# Fitting a Minibinder to a DUF6504 Domain, One Mutation at a Time

The target is a DUF6504 domain-containing protein from Bacillota, and the chain shown may be only one domain of it. The binder is a 77-residue minibinder built from three helices. Every verdict on binding below comes from a predicted interface, and the structures are computed too; nothing here has been measured.

Target sequence: MTHEDRKDRVTGSGIQGKPLQSRFIGSPVKVEYSQEPGYKRPLTLSWDGQEAAVSEVISRWDDWGFGATPPKRRHWWQRRHRTYYRVKTADGRTFELYYDRSRREWFLTREILGS

Starting binder sequence: QYVSRAQLIAAVESFIREIRANGNAAPESVTLWVLAQDILYPLRRGPLSQEDLRDMRADLRRYRREFRRLLERARQQ

In silico complex, binder last:
Amino acid sequence: MTHEDRKDRVTGSGIQGKPLQSRFIGSPVKVEYSQEPGYKRPLTLSWDGQEAAVSEVISRWDDWGFGATPPKRRHWWQRRHRTYYRVKTADGRTFELYYDRSRREWFLTREILGS
Amino acid sequence: QYVSRAQLIAAVESFIREIRANGNAAPESVTLWVLAQDILYPLRRGPLSQEDLRDMRADLRRYRREFRRLLERARQQ
């Protein structure tokens, strides 16, 4: 069972179990977090002059290795080691972000929309 | 074929800006934004051979083609 079994495509349809409707962000984000065994639990997100308190971590998953890259095309710089989070903020919004372990940096990817 | 590291950095940075400017038209392009970040980081930092730079440039070209496909599909929606 691969990480990709949980996501078929990034294509908006608005129907549960299919690619989610979302709004692109694509930004570095400052994250205050609590260090838990084996992962970081986000508490506060700050980006682009905005700040949002995390009220819930909805889901978390890892993206490690080379994914679907064929072995002959794998380069040392393609290796991924990051943890994705889907979080709900106190103001009712839902975000997807990730922590890149190799770079020790956080990135806010998109906002997940209800419908 | 010689690949200028500085020119490739600029090309990846330009692509990242393009995705940010047009990403709401095709929100699934967030994956390409992530992949472009994956190229940019080592491109700024590591010792890279010409073979590495050529392969990075090939990846960037592939990501740009996919981005254009995503934008075209979004216009048909």

The site on the target is mostly strand, edged by loops and a short helical stretch. Its greasy, aromatic surface comes from Phe24, Tyr98, Phe107, Trp76 and Trp77. Around these sit many positive charges, including Arg23, Arg80, Arg82, Arg103 and Arg110, with Asp100 as a negative exception. In the starting model, binder helix 2 runs across the middle of the site, helix 1 and the loop after it lie near Phe24, and helix 3 covers the tryptophans.

At each step, a mutation is tried on the parent sequence, the best design so far. It is carried forward only if the calculation prefers it.

## 1. Ala25Gly

Does the loop between helices 1 and 2 need the small side chain of Ala25, or will Ala25Gly do as well? The mutation is predicted to be harmless, with no real gain, so the parent sequence stays as it was. Ala25 has no steady contact with the target. Gly25 forms hydrogen bonds from its backbone to the target's Ser22 and Arg110, but binder Asn24 loses its hydrogen bond to the backbone of Phe24, and the whole pose moves. The new bonds and the lost one may roughly cancel.

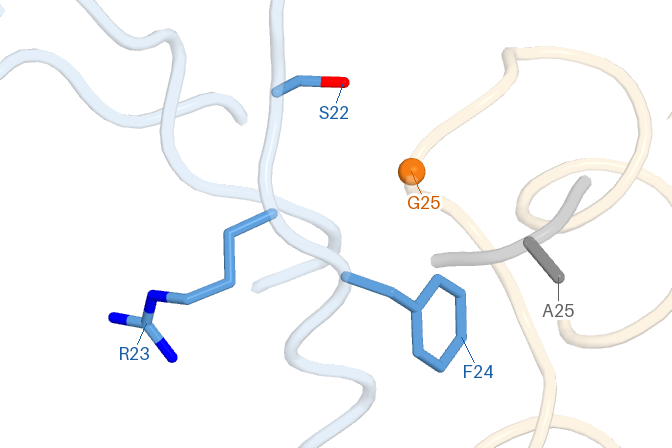
Ala25Gly, with the old side chain in gray, the new residue in orange and the target's Ser22, Arg23 and Phe24 in blue. These views use one predicted model apiece and draw its polar contacts as dashes; the text goes by what most predictions agree on, which may be fewer bonds.

## 2. Pro27Lys

What does a positive charge do at the start of helix 2, through Pro27Lys? The calculation sees no meaningful difference, and Pro27 remains in the parent sequence. Pro27 rests against the target's Ser22. Lys27 gives that up and only grazes Arg110, while neighboring Ala25 picks up contact with Ser22. Lysine and arginine are both positively charged, so the new neighbor probably offers little attraction.

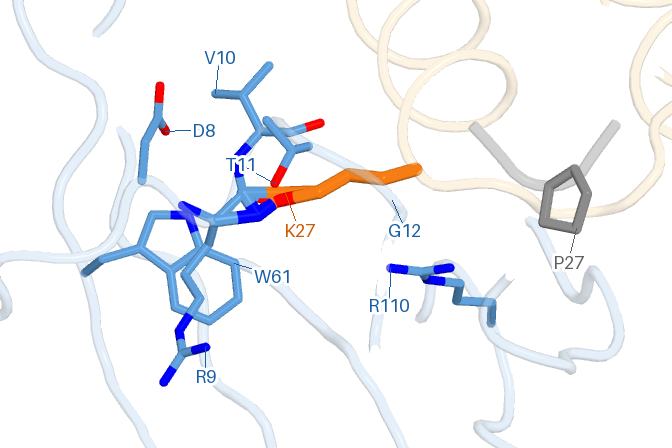
Pro27Lys, shown with the target's Asp8, Arg9, Val10, Thr11, Gly12, Trp61 and Arg110.

## 3. Met56Arg

Can helix 3 trade a greasy residue for a charged one, through Met56Arg? This mutation is disfavored by the calculation, and the parent sequence keeps Met56. The methionine sits against the target's Trp77; Arg56 loses that contact and has only marginal ones with Thr69 and Gln78. The pose shifts as well. Binder Glu51 gains a salt bridge with Arg73, yet Leu48 leaves Trp76 and Asp55 loses its hydrogen bond to His75. A likely reason for the drop is that a nonpolar side chain suits the tryptophan surface better than a charged one.

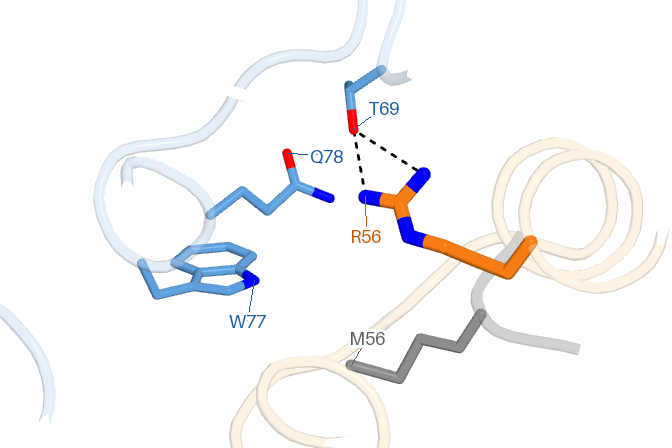
Met56Arg, shown with the target's Thr69, Trp77 and Gln78.

## 4. Gly23Trp

Would a large aromatic residue in the first loop find something to hold, through Gly23Trp? It does, but the predicted binding stays about level, and Gly23 is kept. Where glycine merely brushes Phe24, Trp23 lies against Arg23, Phe24 and Arg110 and hydrogen-bonds to Ser22. In exchange, binder Ile19 and Val30 lose their contact with Phe24, and Asn24 loses its hydrogen bond there. The bulky ring seems to replace existing contacts rather than add to them.

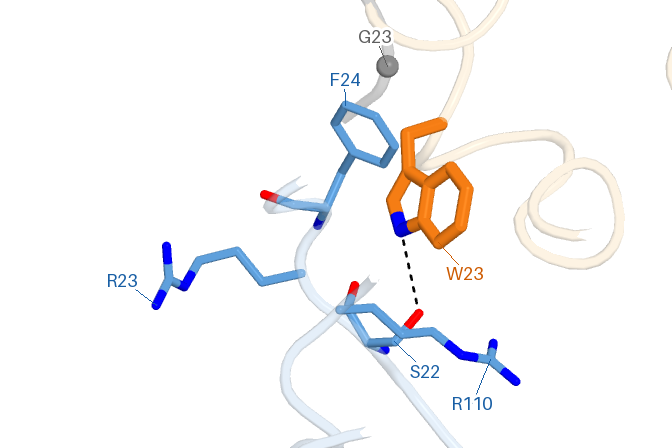
Gly23Trp, shown with the target's Ser22, Arg23, Phe24 and Arg110.

## 5. Ala26Ser

What does one small hydroxyl group do in the loop, through Ala26Ser? It is predicted to be helpful, and Ser26 enters the parent sequence. The contacts don't fully explain why. Ala26 has no steady partner, and Ser26 only skims Arg110. The pose moves, however: Ala25 now rests against Ser22 and Phe24, and Arg20 shifts its hydrogen bond from the backbone of Gly26 to that of Ile25. Asn24 loses its bond to Phe24, and Trp33 its contact with Ser27. Any benefit may come from this resettling rather than from the serine's own contact.

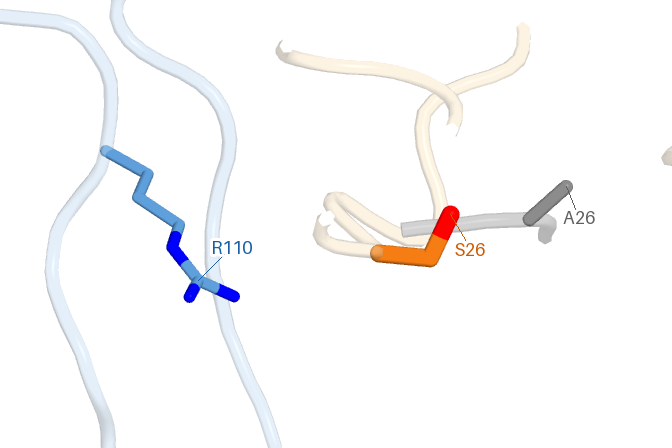
Ala26Ser, shown with the target's Arg110.

## 6. Ser26Gln + Leu35Glu

Is there room for a longer polar residue in the loop and an acidic one on helix 2, through Ser26Gln + Leu35Glu? Together they are expected to reduce affinity, so the parent sequence retains Ser26 and Leu35. Both original residues have only slight contacts, Ser26 with Arg110 and Leu35 with Arg80, and neither replacement holds anything steadily. Glu35 has the right charge for an arginine-rich site, but in this model it forms no salt bridge. The two mutations came together, so the loss can't be assigned to either.

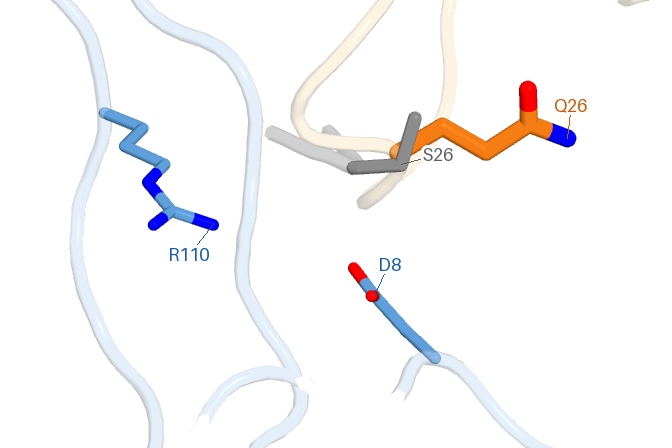
Ser26Gln, one of the two mutations, shown with the target's Asp8 and Arg110.

## 7. Gln37Arg

How does the middle of helix 2 take a positive charge, through Gln37Arg? It makes no clear difference to the prediction, and Gln37 stays. The glutamine's backbone hydrogen bond to the target's Arg103 disappears, while the new arginine lies against Phe107. Nearby, binder Trp33 loses its contact with Tyr98. One contact gained against two lost might suggest a penalty, but the calculation doesn't register one.

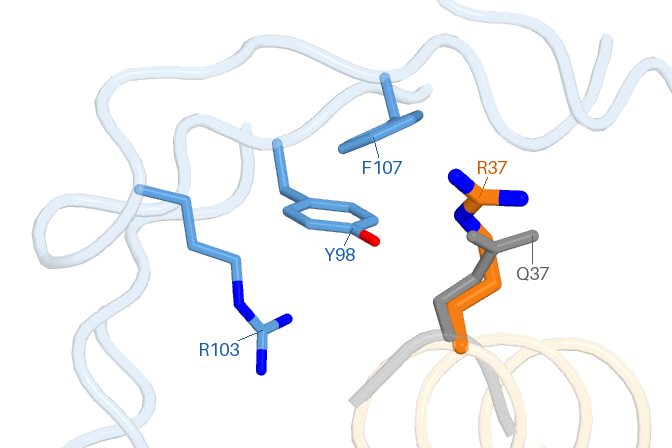
Gln37Arg, shown with the target's Tyr98, Arg103 and Phe107.

## 8. Ser29Met + Trp33Tyr

Can helix 2 give up its tryptophan for a tyrosine if a methionine is added nearby, through Ser29Met + Trp33Tyr? The pair is predicted to diminish binding, and the parent sequence is unchanged. Met29 does settle against Phe24, which Ser29 hardly reaches. Tyr33 keeps its contact with Phe24, Gly26 and Phe107 and gains a hydrogen bond to the backbone of Ser27, but it loses Tyr98. Tyrosine's smaller ring may cover less of this aromatic patch, though the pairing leaves each mutation's share unknown.

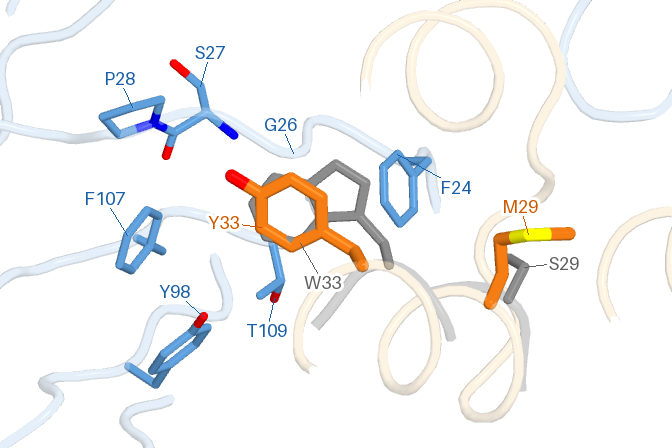
Ser29Met + Trp33Tyr, shown with the target's Phe24, Gly26, Ser27, Pro28, Tyr98, Phe107 and Thr109.

## 9. Asp38Val

Does the acidic residue on helix 2 earn its place, given that the target's own Asp100 is close by? Asp38Val tests this, and the calculation disfavors it; Asp38 remains. The aspartate forms salt bridges with Arg82 and Arg103. Val38 instead lies against Trp77 and Arg80, and the backbone bond from Gln37 to Arg103 is lost too. Losing a negative charge among arginines probably costs more than is gained by easing the repulsion from Asp100.

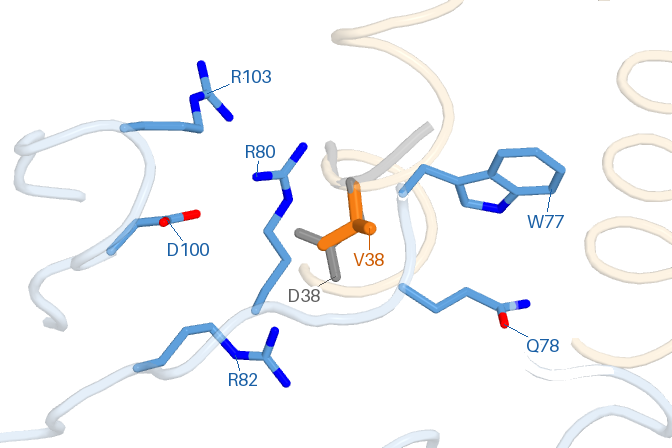
Asp38Val, shown with the target's Trp77, Gln78, Arg80, Arg82, Asp100 and Arg103.

## 10. Pro27Asp

If lysine brings little at position 27, what about the opposite charge, through Pro27Asp? This mutation is predicted to boost binding, and Asp27 joins Ser26 in the parent sequence. Pro27, which in this parent only grazes Arg110, is replaced by a residue that forms a salt bridge with it. Attraction between opposite charges is the likely reason, and it fits the flat result for Lys27, although that was tried before Ser26 was in place.

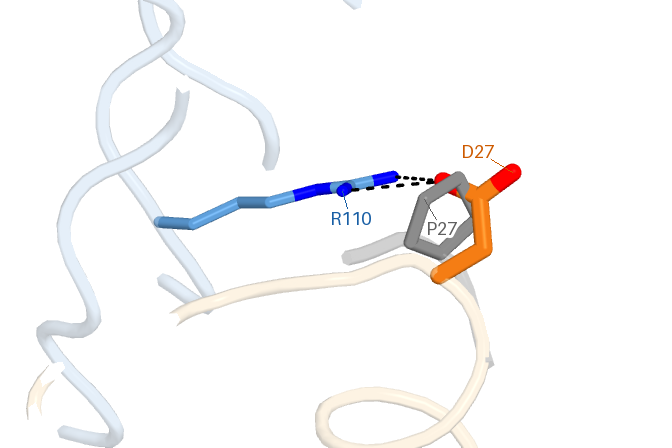
Pro27Asp, shown with the target's Arg110.

## 11. Arg20His + Asp52Phe

What happens when two charged residues give way to aromatic ones, on helix 1 and helix 3, through Arg20His + Asp52Phe? The pair is favored by the calculation, and both mutations are carried forward. Arg20 lies against Phe24; His20 does so too, while also touching Gly26 and hydrogen-bonding to the backbone of Ile25 and Gly26. Asp52 touches Trp77, whereas Phe52 reaches both Trp76 and Trp77. Some contacts go, among them Leu48 with Trp76 and a hydrogen bond from Asp59 to Trp77. Aromatic side chains plausibly suit these aromatic surfaces, but this step doesn't separate the two contributions.

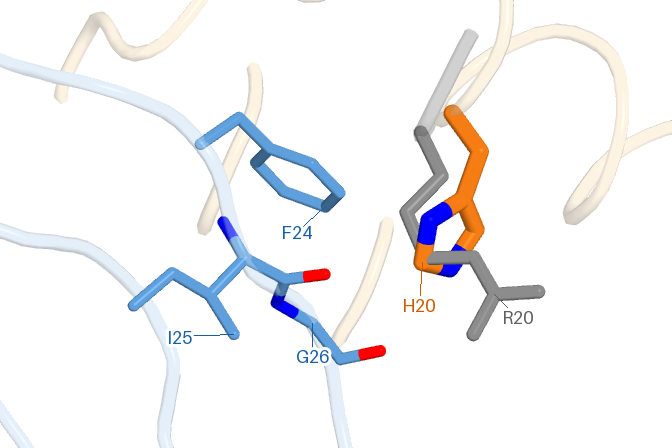
Arg20His, one of the two mutations, shown with the target's Phe24, Ile25 and Gly26.

## 12. Thr31Arg + Gln37Arg

Does more positive charge on helix 2 help in this new setting, through Thr31Arg + Gln37Arg? The result is neutral, and the parent sequence keeps Thr31 and Gln37. Position 31 has no steady contact before or after. Gln37 hardly meets Arg103 here, and Arg37 again moves onto Phe107. That contact brings no predicted gain in either setting, perhaps because the added charge sits in an already positive neighborhood.

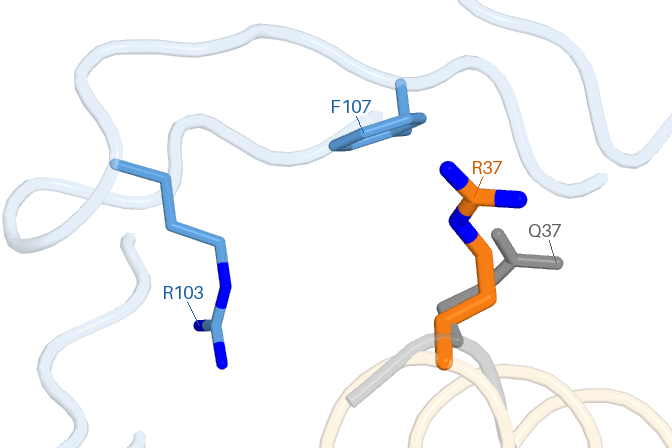
Gln37Arg, one of the two mutations, shown with the target's Arg103 and Phe107.

## 13. His20Arg

How much rests on the histidine alone? His20Arg puts the original residue back while leaving Phe52 in place. The mutation is predicted to be very harmful, by a wide margin, and His20 stays. Yet the contacts look the same: both residues touch Phe24 and Gly26 and hydrogen-bond to the backbone of Ile25 and Gly26. They therefore don't explain the drop. What the step does show is that, beside Phe52, the calculation strongly prefers histidine to arginine.

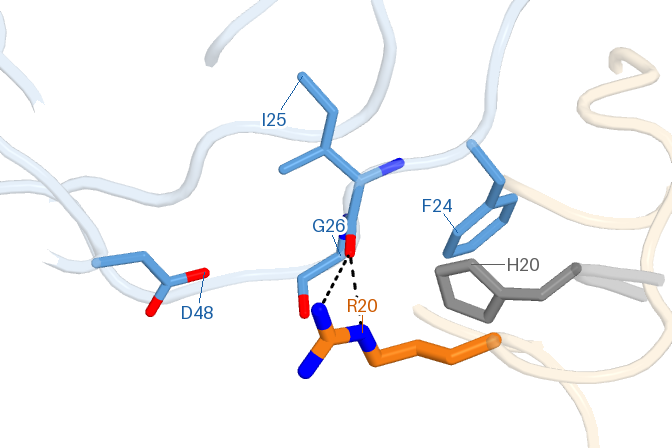
His20Arg, shown with the target's Phe24, Ile25, Gly26 and Asp48.

## 14. Ile19Gln

Next to His20, can a greasy residue become a polar one, through Ile19Gln? This is expected to reduce affinity, and Ile19 is retained. Both side chains lie against Phe24, but with Gln19 in place, binder Val30 loses its own contact with that ring. A polar side chain is probably a poorer match for a greasy aromatic surface, even when it still touches it.

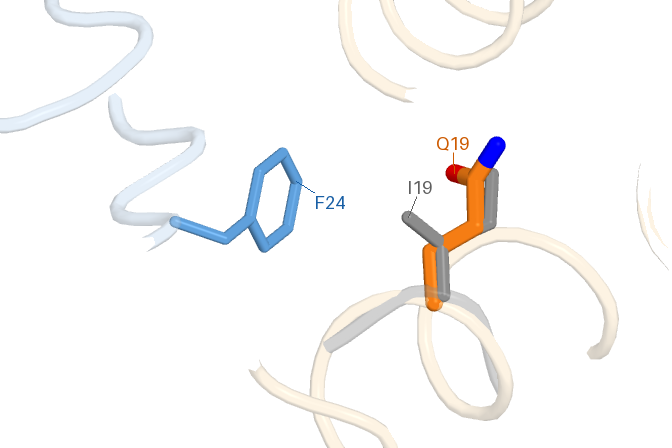
Ile19Gln, shown with the target's Phe24.

## 15. Ser26Thr + Pro42Trp

Would a slightly bulkier loop residue and a large aromatic one at the tryptophan patch help, through Ser26Thr + Pro42Trp? The calculation disfavors the pair, so Ser26 and Pro42 stay. On contacts alone this is surprising. Pro42 touches only Trp76, while Trp42 reaches Trp76, Trp77 and Arg80 and hydrogen-bonds to the backbone of Trp77. Thr26 skims Arg110 just as Ser26 does. The contacts leave the loss unexplained, and neither mutation can be singled out.

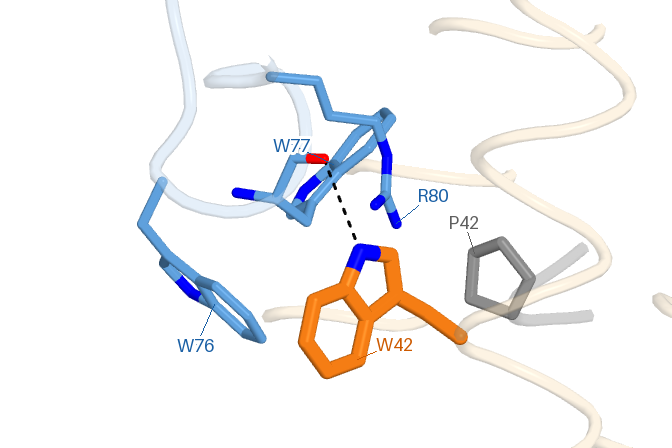
Pro42Trp, one of the two mutations, shown with the target's Trp76, Trp77 and Arg80.

## 16. Ala25Gly, revisited

Is Ala25Gly still neutral now that the residues around it have changed? No: this time it is predicted to be harmful, and Ala25 is kept. In the starting design Ala25 had no steady contact, but here it rests against Ser22, Arg23 and Phe24. Gly25 has backbone hydrogen bonds to Ser22 and Arg110 but loses those side-chain contacts. The methyl group now has something to lose, which may be why the same mutation fares differently.

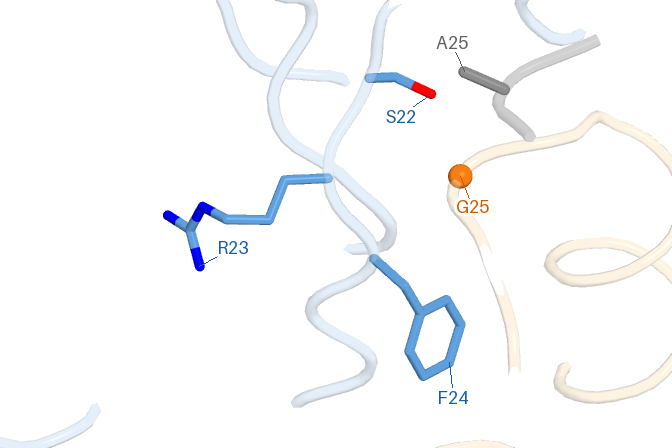
Ala25Gly in the later parent sequence, shown with the target's Ser22, Arg23 and Phe24.

## The design that remains

The best design overall is the parent sequence from step 11, carrying Arg20His, Ala26Ser, Pro27Asp and Asp52Phe. Its predicted binding is far better than that of the starting design, and its interface is modelled with confidence.

Final binder sequence: QYVSRAQLIAAVESFIREIHANGNASDESVTLWVLAQDILYPLRRGPLSQEFLRDMRADLRRYRREFRRLLERARQQ

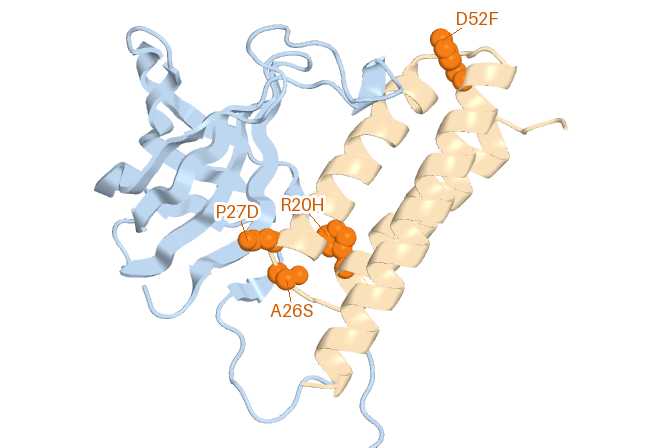
The whole final complex, with the target in pale blue, the binder in pale orange and the side chains that differ from the start as orange spheres.

## What this target wants from a binder

The predictions favor a binder that meets Phe24 with nonpolar and aromatic side chains. Ile19 should stay greasy, and His20 is strongly preferred to arginine. Ala25 is worth keeping once the loop lies close to the target. Trp33 spans Phe24, Tyr98 and Phe107, and tyrosine looks like a poor substitute, though it was tried only alongside another mutation.

Near the target's arginines, acidic residues are favored: Asp27 for Arg110, and Asp38 for the arginines beside helix 2. Lysine at position 27 brings no gain, and removing the charge at position 38 is harmful.

Over Trp76 and Trp77, Met56 should remain nonpolar. Phe52 looks suitable but arrived together with His20, so its own value is uncertain. Extra bulk is no sure gain: Trp23 is only neutral, and Trp42 belongs to a disfavored pair. Ser26 is preferred to alanine, while glutamine and threonine there appear only in disfavored pairs. Position 37 tolerates glutamine or arginine.

The main things to avoid are charge on the tryptophan patch, loss of acidic partners for the arginines, and the assumption that more contacts must mean better predicted binding.